Side-chain replacements in an antibody Fv against a carboxymuconolactone decarboxylase-like protein

A helical surface that mixes charged, polar and greasy side chains poses a chemical problem: a binder must cover the nonpolar patches while compensating the polar groups it takes out of water. Here the surface belonged to a carboxymuconolactone decarboxylase-like domain-containing protein from Bacillales, and the binder was an antibody Fv.

Target sequence: MNQCLQAIRDYKESVGVFQQMSPEFTQAYNEFTGVSFAEGSLSQKEKQLIALGVSLASQDEYCILYHTMEALHKGATEQEIYEALQVTAALRGGAAFSQLSLVRRALAVFKDQMQ

Starting Fv: VH: EVQLVESGGGLVQPGGSLRLSCAASGFTLSDFEMNWVRQAPGKGLEWVGEIGDYSGKVTTHYAESVKGRFTISRDDSKNSLYLQMNSLKTEDTAVYYCARILFYFHYLAYPIENIDPWGQGTTVTVSS VL: DIVMTQTPLSLSVTPGQPASISCKSSQSLIFNHGHIGLNWVLQKPGQSPQRLIYEASNRDSGVPDRFSGSGSGTDFTLKISRVEAEDVGVYYCMQILYLITFGQGTKLEIK

Here is the predicted structure of the unmutated complex.
Amino acid sequence: MNQCLQAIRDYKESVGVFQQMSPEFTQAYNEFTGVSFAEGSLSQKEKQLIALGVSLASQDEYCILYHTMEALHKGATEQEIYEALQVTAALRGGAAFSQLSLVRRALAVFKDQMQ
Amino acid sequence: EVQLVESGGGLVQPGGSLRLSCAASGFTLSDFEMNWVRQAPGKGLEWVGEIGDYSGKVTTHYAESVKGRFTISRDDSKNSLYLQMNSLKTEDTAVYYCARILFYFHYLAYPIENIDPWGQGTTVTVSS
Amino acid sequence: DIVMTQTPLSLSVTPGQPASISCKSSQSLIFNHGHIGLNWVLQKPGQSPQRLIYEASNRDSGVPDRFSGSGSGTDFTLKISRVEAEDVGVYYCMQILYLITFGQGTKLEIK
Repeated sequence: MNQCLQAIRDYKESVGVFQQMSPEFTQAYNEFTGVSFAEGSLSQKEKQLIALGVSLASQDEYCILYHTMEALHKGATEQEIYEALQVTAALRGGAAFSQLSLVRRALAVFKDQMQ
Repeated sequence: EVQLVESGGGLVQPGGSLRLSCAASGFTLSDFEMNWVRQAPGKGLEWVGEIGDYSGKVTTHYAESVKGRFTISRDDSKNSLYLQMNSLKTEDTAVYYCARILFYFHYLAYPIENIDPWGQGTTVTVSS
Repeated sequence: DIVMTQTPLSLSVTPGQPASISCKSSQSLIFNHGHIGLNWVLQKPGQSPQRLIYEASNRDSGVPDRFSGSGSGTDFTLKISRVEAEDVGVYYCMQILYLITFGQGTKLEIK
């Protein structure tokens, strides 16, 4: 089983459950995050790299996988991904490094699927 | 090459049963949400149901029109999807397609040129 | 269930002229972080459906650039800048955000 695909599927299903229980909140949240990640003074790529840094600092497994893959899809290079990790490590030290395997897993999946 | 091939269609009487198969090649079927979609003669597309994994548990959902009568299953060792249709009605007459339909992260479904494959369909006719 | 409404249901176009198809959903199709749960699918005569556009505006590989999708939220449009004979078929919008539903289909013909 591809762990990145499974994580994405699990997230979608969880939001779907929440949509059924709280549709107005979920719609508002979806629209709010849509505005947050829209192209602006920062490109969508730059916003995804910021989100990756936040995800690494928070040690959020799904968001690390999600935002690594989204950054790559928006044109981030592997080097740019590692630089986001470097910045996060300067602020969070070993906590950021402990998540490197998740970043590397997402990179490997993206490379295999897109090449 | 990513392919889906349906089989098992045929003529059946109202109240009867039929089992459709969908063989997948070029990808691991259990990595994806898989769907059955049907098209009655001269009509539009109608979603029938889906199967996928949620936190390691196989989950299915069905259109209201078929709930309780149809069951989607899969055999991971054969990389195959199934649709068991029971208590068939004349309004179930349609071409039945299996399809992989991704929500997002389309680039995780290599190769890029056939990300959401549909099979060629198998015809089910329910009549006396 | 999310209801998808297409207009027009039938379209007859002189070759080389533009075509436009509208799709409206009963609720917003925006998902977390700006994803859009709206695809366009073409079913050519005698063929299985095939995806043309994903996330409202992204063309699939091999789809000519005369096809363009636009819209967000509840209102979506598919445009063909210059219709060609090979474009005939039935166009469906579909939402993939929750339990999948399709528009009624728009049959495109050459006059």

All structures and outcomes were computed from models of the interface, not measured. Numbering is sequential along each chain and follows no antibody scheme. Each candidate was built on and compared with the baseline, the best design up to that point.

1. Heavy-chain E33K+G52S+Y107K altered all three heavy-chain loops. E33 had rested against target R9, near the like-charged target E13, while G52 had no steady contact. Y107 had lain against target M69, H73 and F110 and hydrogen-bonded to target E70. The candidate was predicted to underperform the baseline by a wide margin. No reliable pose emerged, so the loss of aromatic packing was only one possible cause.

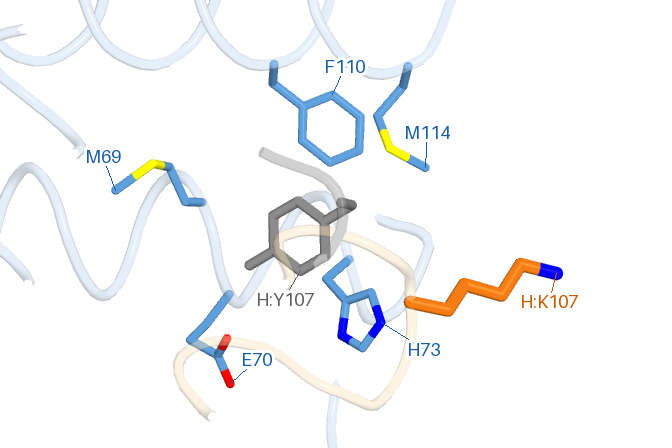
Heavy-chain Y107K is laid onto the earlier pose, with the old side chain gray, the new one orange, and target M69, E70, H73 and F110 blue. In every panel, a dashed line is a polar contact in that particular model; a bond that most other predictions lack is treated as absent in the text.

2. Heavy-chain F32W+G52P came with light-chain N32H. Heavy-chain F32 had touched target L5, and G52 lacked a regular partner. Light-chain N32 had nestled against target Y11 and Y29, hydrogen-bonding to target Y11 and N30. Predicted binding deteriorated sharply. The model could not place this Fv with confidence, and the replacements could not be judged separately.

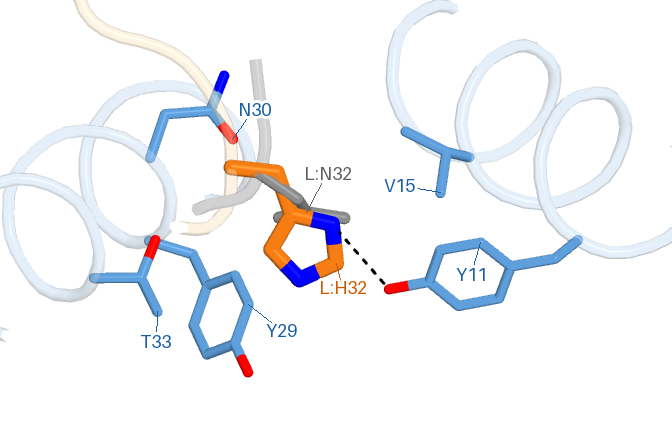
Light-chain N32H is shown with target Y11, V15, Y29, N30 and T33.

3. Heavy-chain E33S+A109T removed the acid beside target R9 and enlarged an alanine that had grazed target Q113. In the model, the pair appeared to leave the Fv worse at binding. The pose was too uncertain for contacts to explain why.

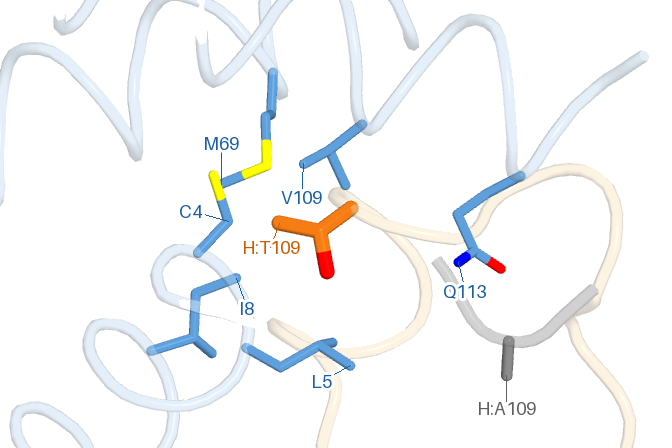
Heavy-chain A109T is laid onto the earlier pose near target L5, V109 and Q113.

4. Heavy-chain D53Q+S55H accompanied light-chain F31N. The heavy-chain pair had made backbone hydrogen bonds, D53 with target Q6 and R9, and S55 with target D10. Light-chain F31 had leaned on target K12 and V15. The computed call was that binding went down. Losing the ring may have mattered, but there was no dependable structure to check.

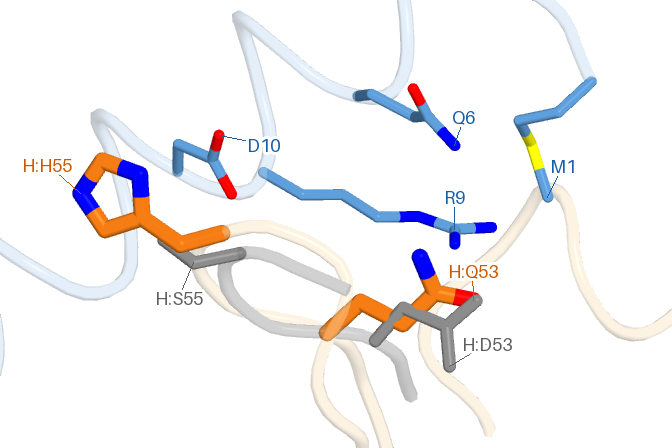
Heavy-chain D53Q+S55H is shown with target Q6, R9 and D10.

5. Heavy-chain F105W joined light-chain H33F+G37Q. Heavy-chain F105 had contacted target I8, Y66 and M69. Light-chain H33 had sat against target T33, F37 and Y66, hydrogen-bonding to T33 and Y66, while light-chain G37 had no lasting contact. The predicted verdict was stabilizing for binding, and this became the baseline. Heavy-chain W105 lay across target L5, I8, R9 and K12. Light-chain F33 gave up the bond to target Y66 but added target H67 to its packing, and light-chain Q37 brushed target K12. Nearby, heavy-chain Y107 lost target M69 and E70, while heavy-chain A109 gained target L5 and F110. Broader nonpolar coverage plausibly helped, though no single replacement could be credited.

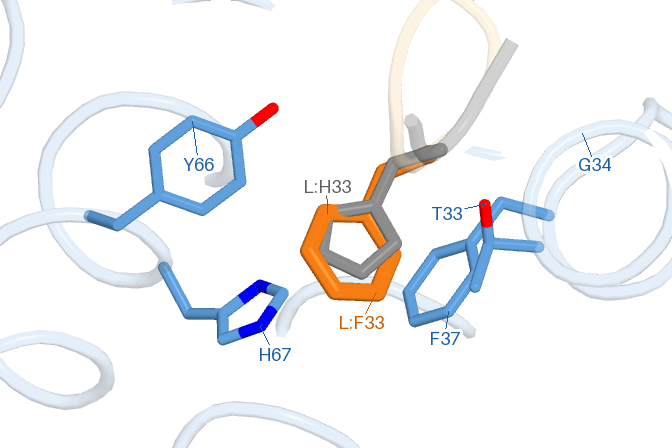
Light-chain H33F is shown with target T33, F37, Y66 and H67.

6. Light-chain F31H+G34H changed two CDR-L1 residues: a ring covering target Y11, K12 and V15, and a glycine skimming target T33 and G34. The candidate fell far short of the baseline in predicted binding. Without a trustworthy pose, either a more polar ring or crowding at the former glycine remained conjecture.

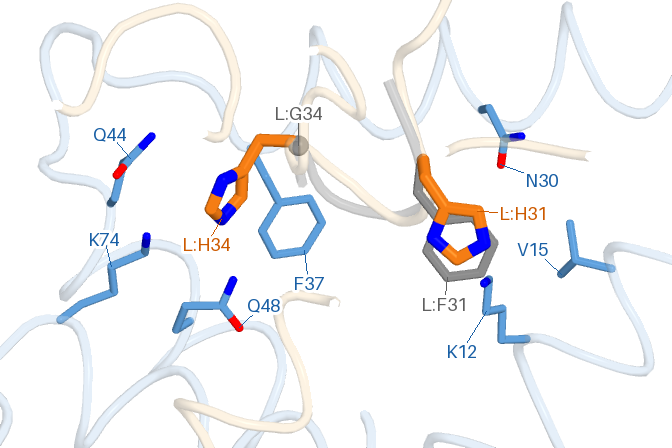
Light-chain F31H+G34H is shown with target K12, V15, N30 and F37.

7. Light-chain Y98Q replaced a CDR-L3 tyrosine that had rested on target G16 and Q19 and hydrogen-bonded to target N30. Relative to the baseline, modelled binding deteriorated. Glutamine only just reached target Q19, and neighbouring light-chain L97 lost its backbone hydrogen bond to target K12. A glycine leaves a shallow hollow on a helix, which the flat ring probably filled better than a flexible amide.

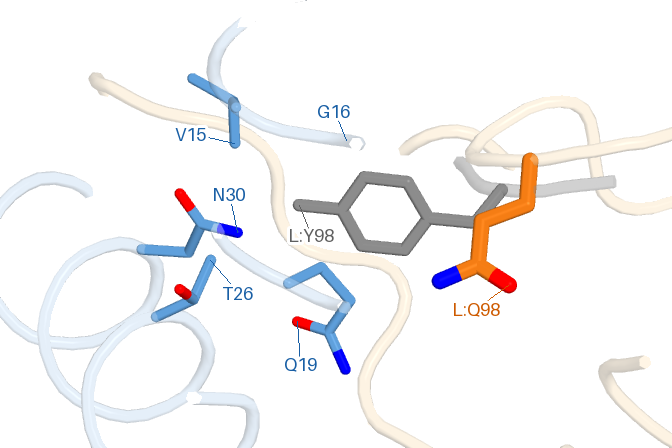
Light-chain Y98Q is shown with target G16, Q19 and N30.

8. Light-chain I30V shortened a CDR-L1 residue that had formed a backbone hydrogen bond with target N30. In the model, the Fv appeared no better or worse at binding, so the baseline stayed. Valine made only glancing contact with target N30 and G34, suggesting that isoleucine's extra carbon contributed little.

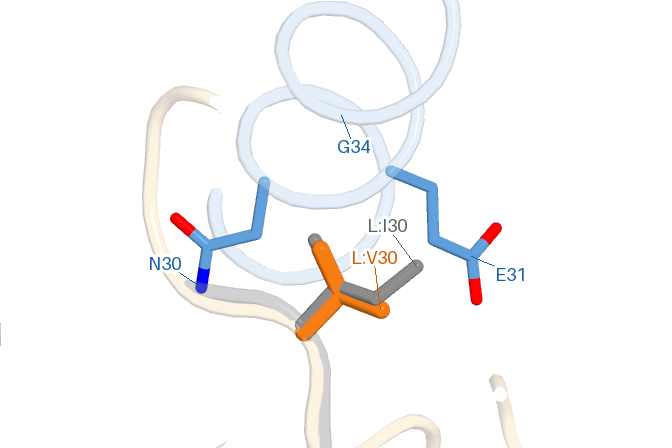
Light-chain I30V is shown with target N30, E31 and G34.

9. Heavy-chain E33D was paired with light-chain Y98R. In the baseline, the glutamate had formed a salt bridge with target R9, and the tyrosine had engaged target G16, Q19 and N30. The prediction put binding far down. Aspartate bridged to target K12 instead, while arginine retained only the packing against target Q19. Losing the tyrosine again probably hurt, although the shifted salt bridge may also have contributed.

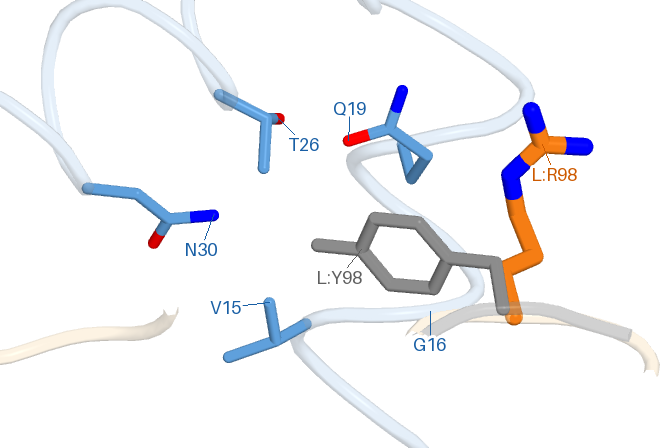
Light-chain Y98R is shown with target G16, Q19 and N30.

10. Light-chain N32F put a ring in place of the amide that had hydrogen-bonded to target Y11 and N30 and fitted against target Y11 and Y29. The computed verdict was destabilizing for binding. Phenylalanine contacted target Y11, V15, Y29 and N30 but made no hydrogen bonds. Wider packing apparently could not repay the lost polar pairing.

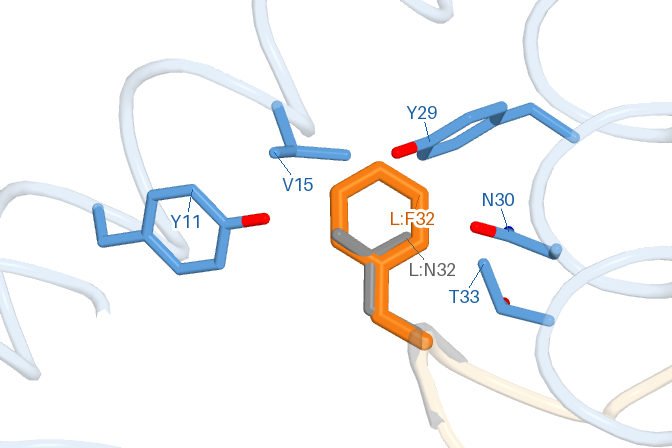
Light-chain N32F is shown with target Y11, V15, Y29 and N30.

11. Heavy-chain F103D placed an acid in CDR-H3, where a ring had pressed against target K12. The candidate was predicted to outperform the baseline and was carried forward. Aspartate kept that contact and added a salt bridge. Light-chain Q37 also gained a hydrogen bond to the lysine, although light-chain L97 lost its own. A complementary charge likely suited the lysine's tip better than a nonpolar ring had.

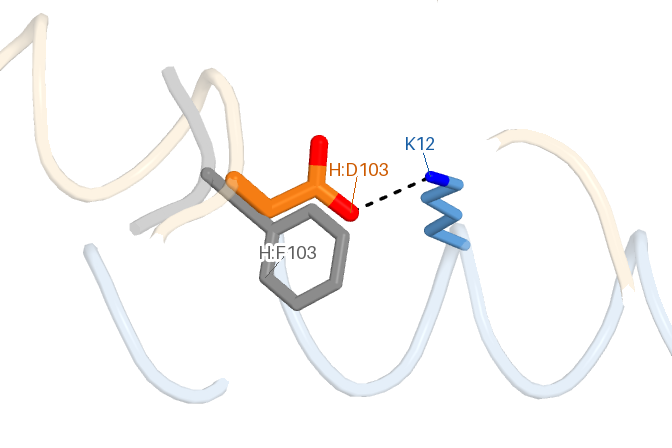
Heavy-chain F103D is shown with target K12.

12. Light-chain F31Y added a hydroxyl to the ring lying on target Y11, K12 and V15. Predicted binding persisted essentially unchanged, and the replacement was not kept. Tyrosine still covered target K12 and V15. Light-chain N32 lost packing against target Y11 and Y29, while heavy-chain W105 picked up target L5. Keeping a six-membered aromatic ring seemed to be enough here.

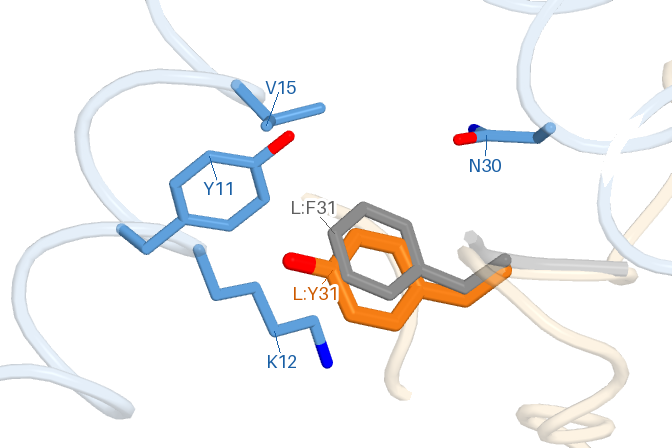
Light-chain F31Y is shown with target Y11, K12 and V15.

13. Light-chain N32P exchanged the asparagine bonded to target Y11 and N30 for proline. In the model, this left the Fv poorer at binding. Proline touched target V15, Y29 and N30, but it has neither a side-chain amide nor a backbone NH. As with phenylalanine, missing hydrogen bonds were the likely cost.

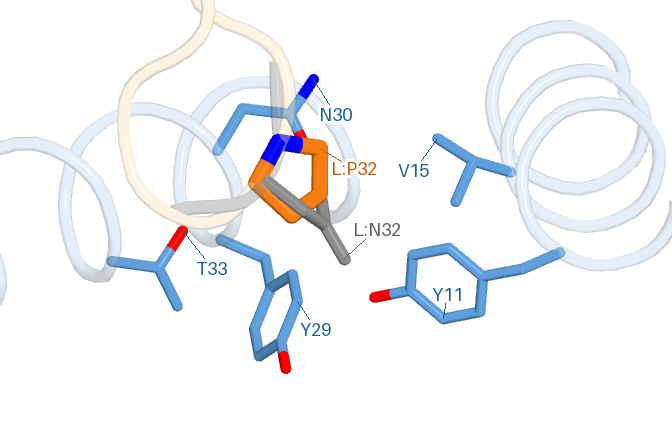
Light-chain N32P is shown with target Y11, V15, Y29 and N30.

14. Heavy-chain D53Y came with light-chain I96D. The old residues had made backbone hydrogen bonds to target R9 and K12, respectively. The computed call was that binding went up, making this the baseline. Both bonds survived. Heavy-chain Y54 gained packing against target D10 and a hydrogen bond to target S14, and heavy-chain A109 met target Q113. Removing an acid near target D10, or adding one near target K12, may have improved the charge balance, but neither was tested alone.

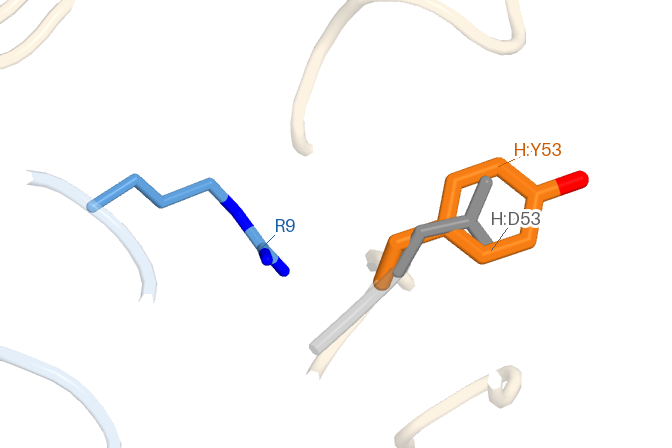
Heavy-chain D53Y is shown with target R9.

Candidate 14 was the best overall, with predicted binding far better than that of the starting Fv and a moderately confident modelled interface. It carried heavy-chain D53Y+F103D+F105W and light-chain H33F+G37Q+I96D.

Final Fv: VH: EVQLVESGGGLVQPGGSLRLSCAASGFTLSDFEMNWVRQAPGKGLEWVGEIGYYSGKVTTHYAESVKGRFTISRDDSKNSLYLQMNSLKTEDTAVYYCARILDYWHYLAYPIENIDPWGQGTTVTVSS VL: DIVMTQTPLSLSVTPGQPASISCKSSQSLIFNFGHIQLNWVLQKPGQSPQRLIYEASNRDSGVPDRFSGSGSGTDFTLKISRVEAEDVGVYYCMQDLYLITFGQGTKLEIK

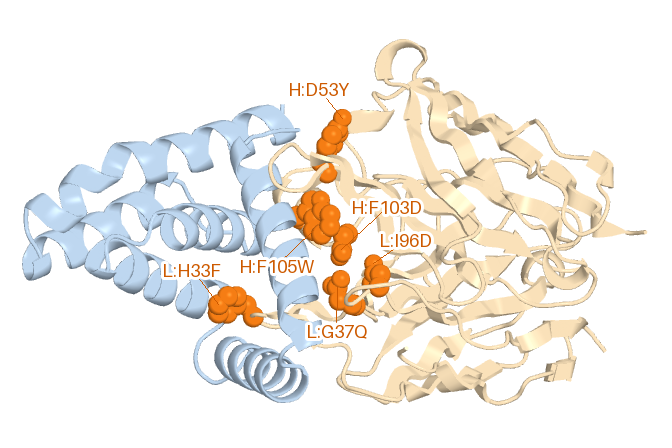
The final complex is shown with the target pale blue, the binder pale orange, and side chains that differ from the start as orange spheres.

Against this target, the predictions favored polar partners around target K12, most clearly an acid at heavy-chain 103. They also favored a small hydrogen-bonding amide at light-chain 32, facing target Y11 and N30, and tyrosine at light-chain 98, over target G16 and Q19. Phenylalanine or tyrosine served at light-chain 31, and isoleucine or valine at light-chain 30.

Heavy-chain W105 near target I8 and light-chain F33 near target F37 and Y66 supplied aromatic packing, but were favored only as a set with light-chain Q37. Heavy-chain Y53 and light-chain D96 were likewise supported only as a pair. The predictions argued against trading the hydrogen bonds of light-chain N32 for nonpolar contact, or the ring of light-chain Y98 for a flexible polar chain. More tentatively, because those replacements never came alone, they disfavored changing heavy-chain E33 or G52, or putting a smaller polar residue at light-chain 31.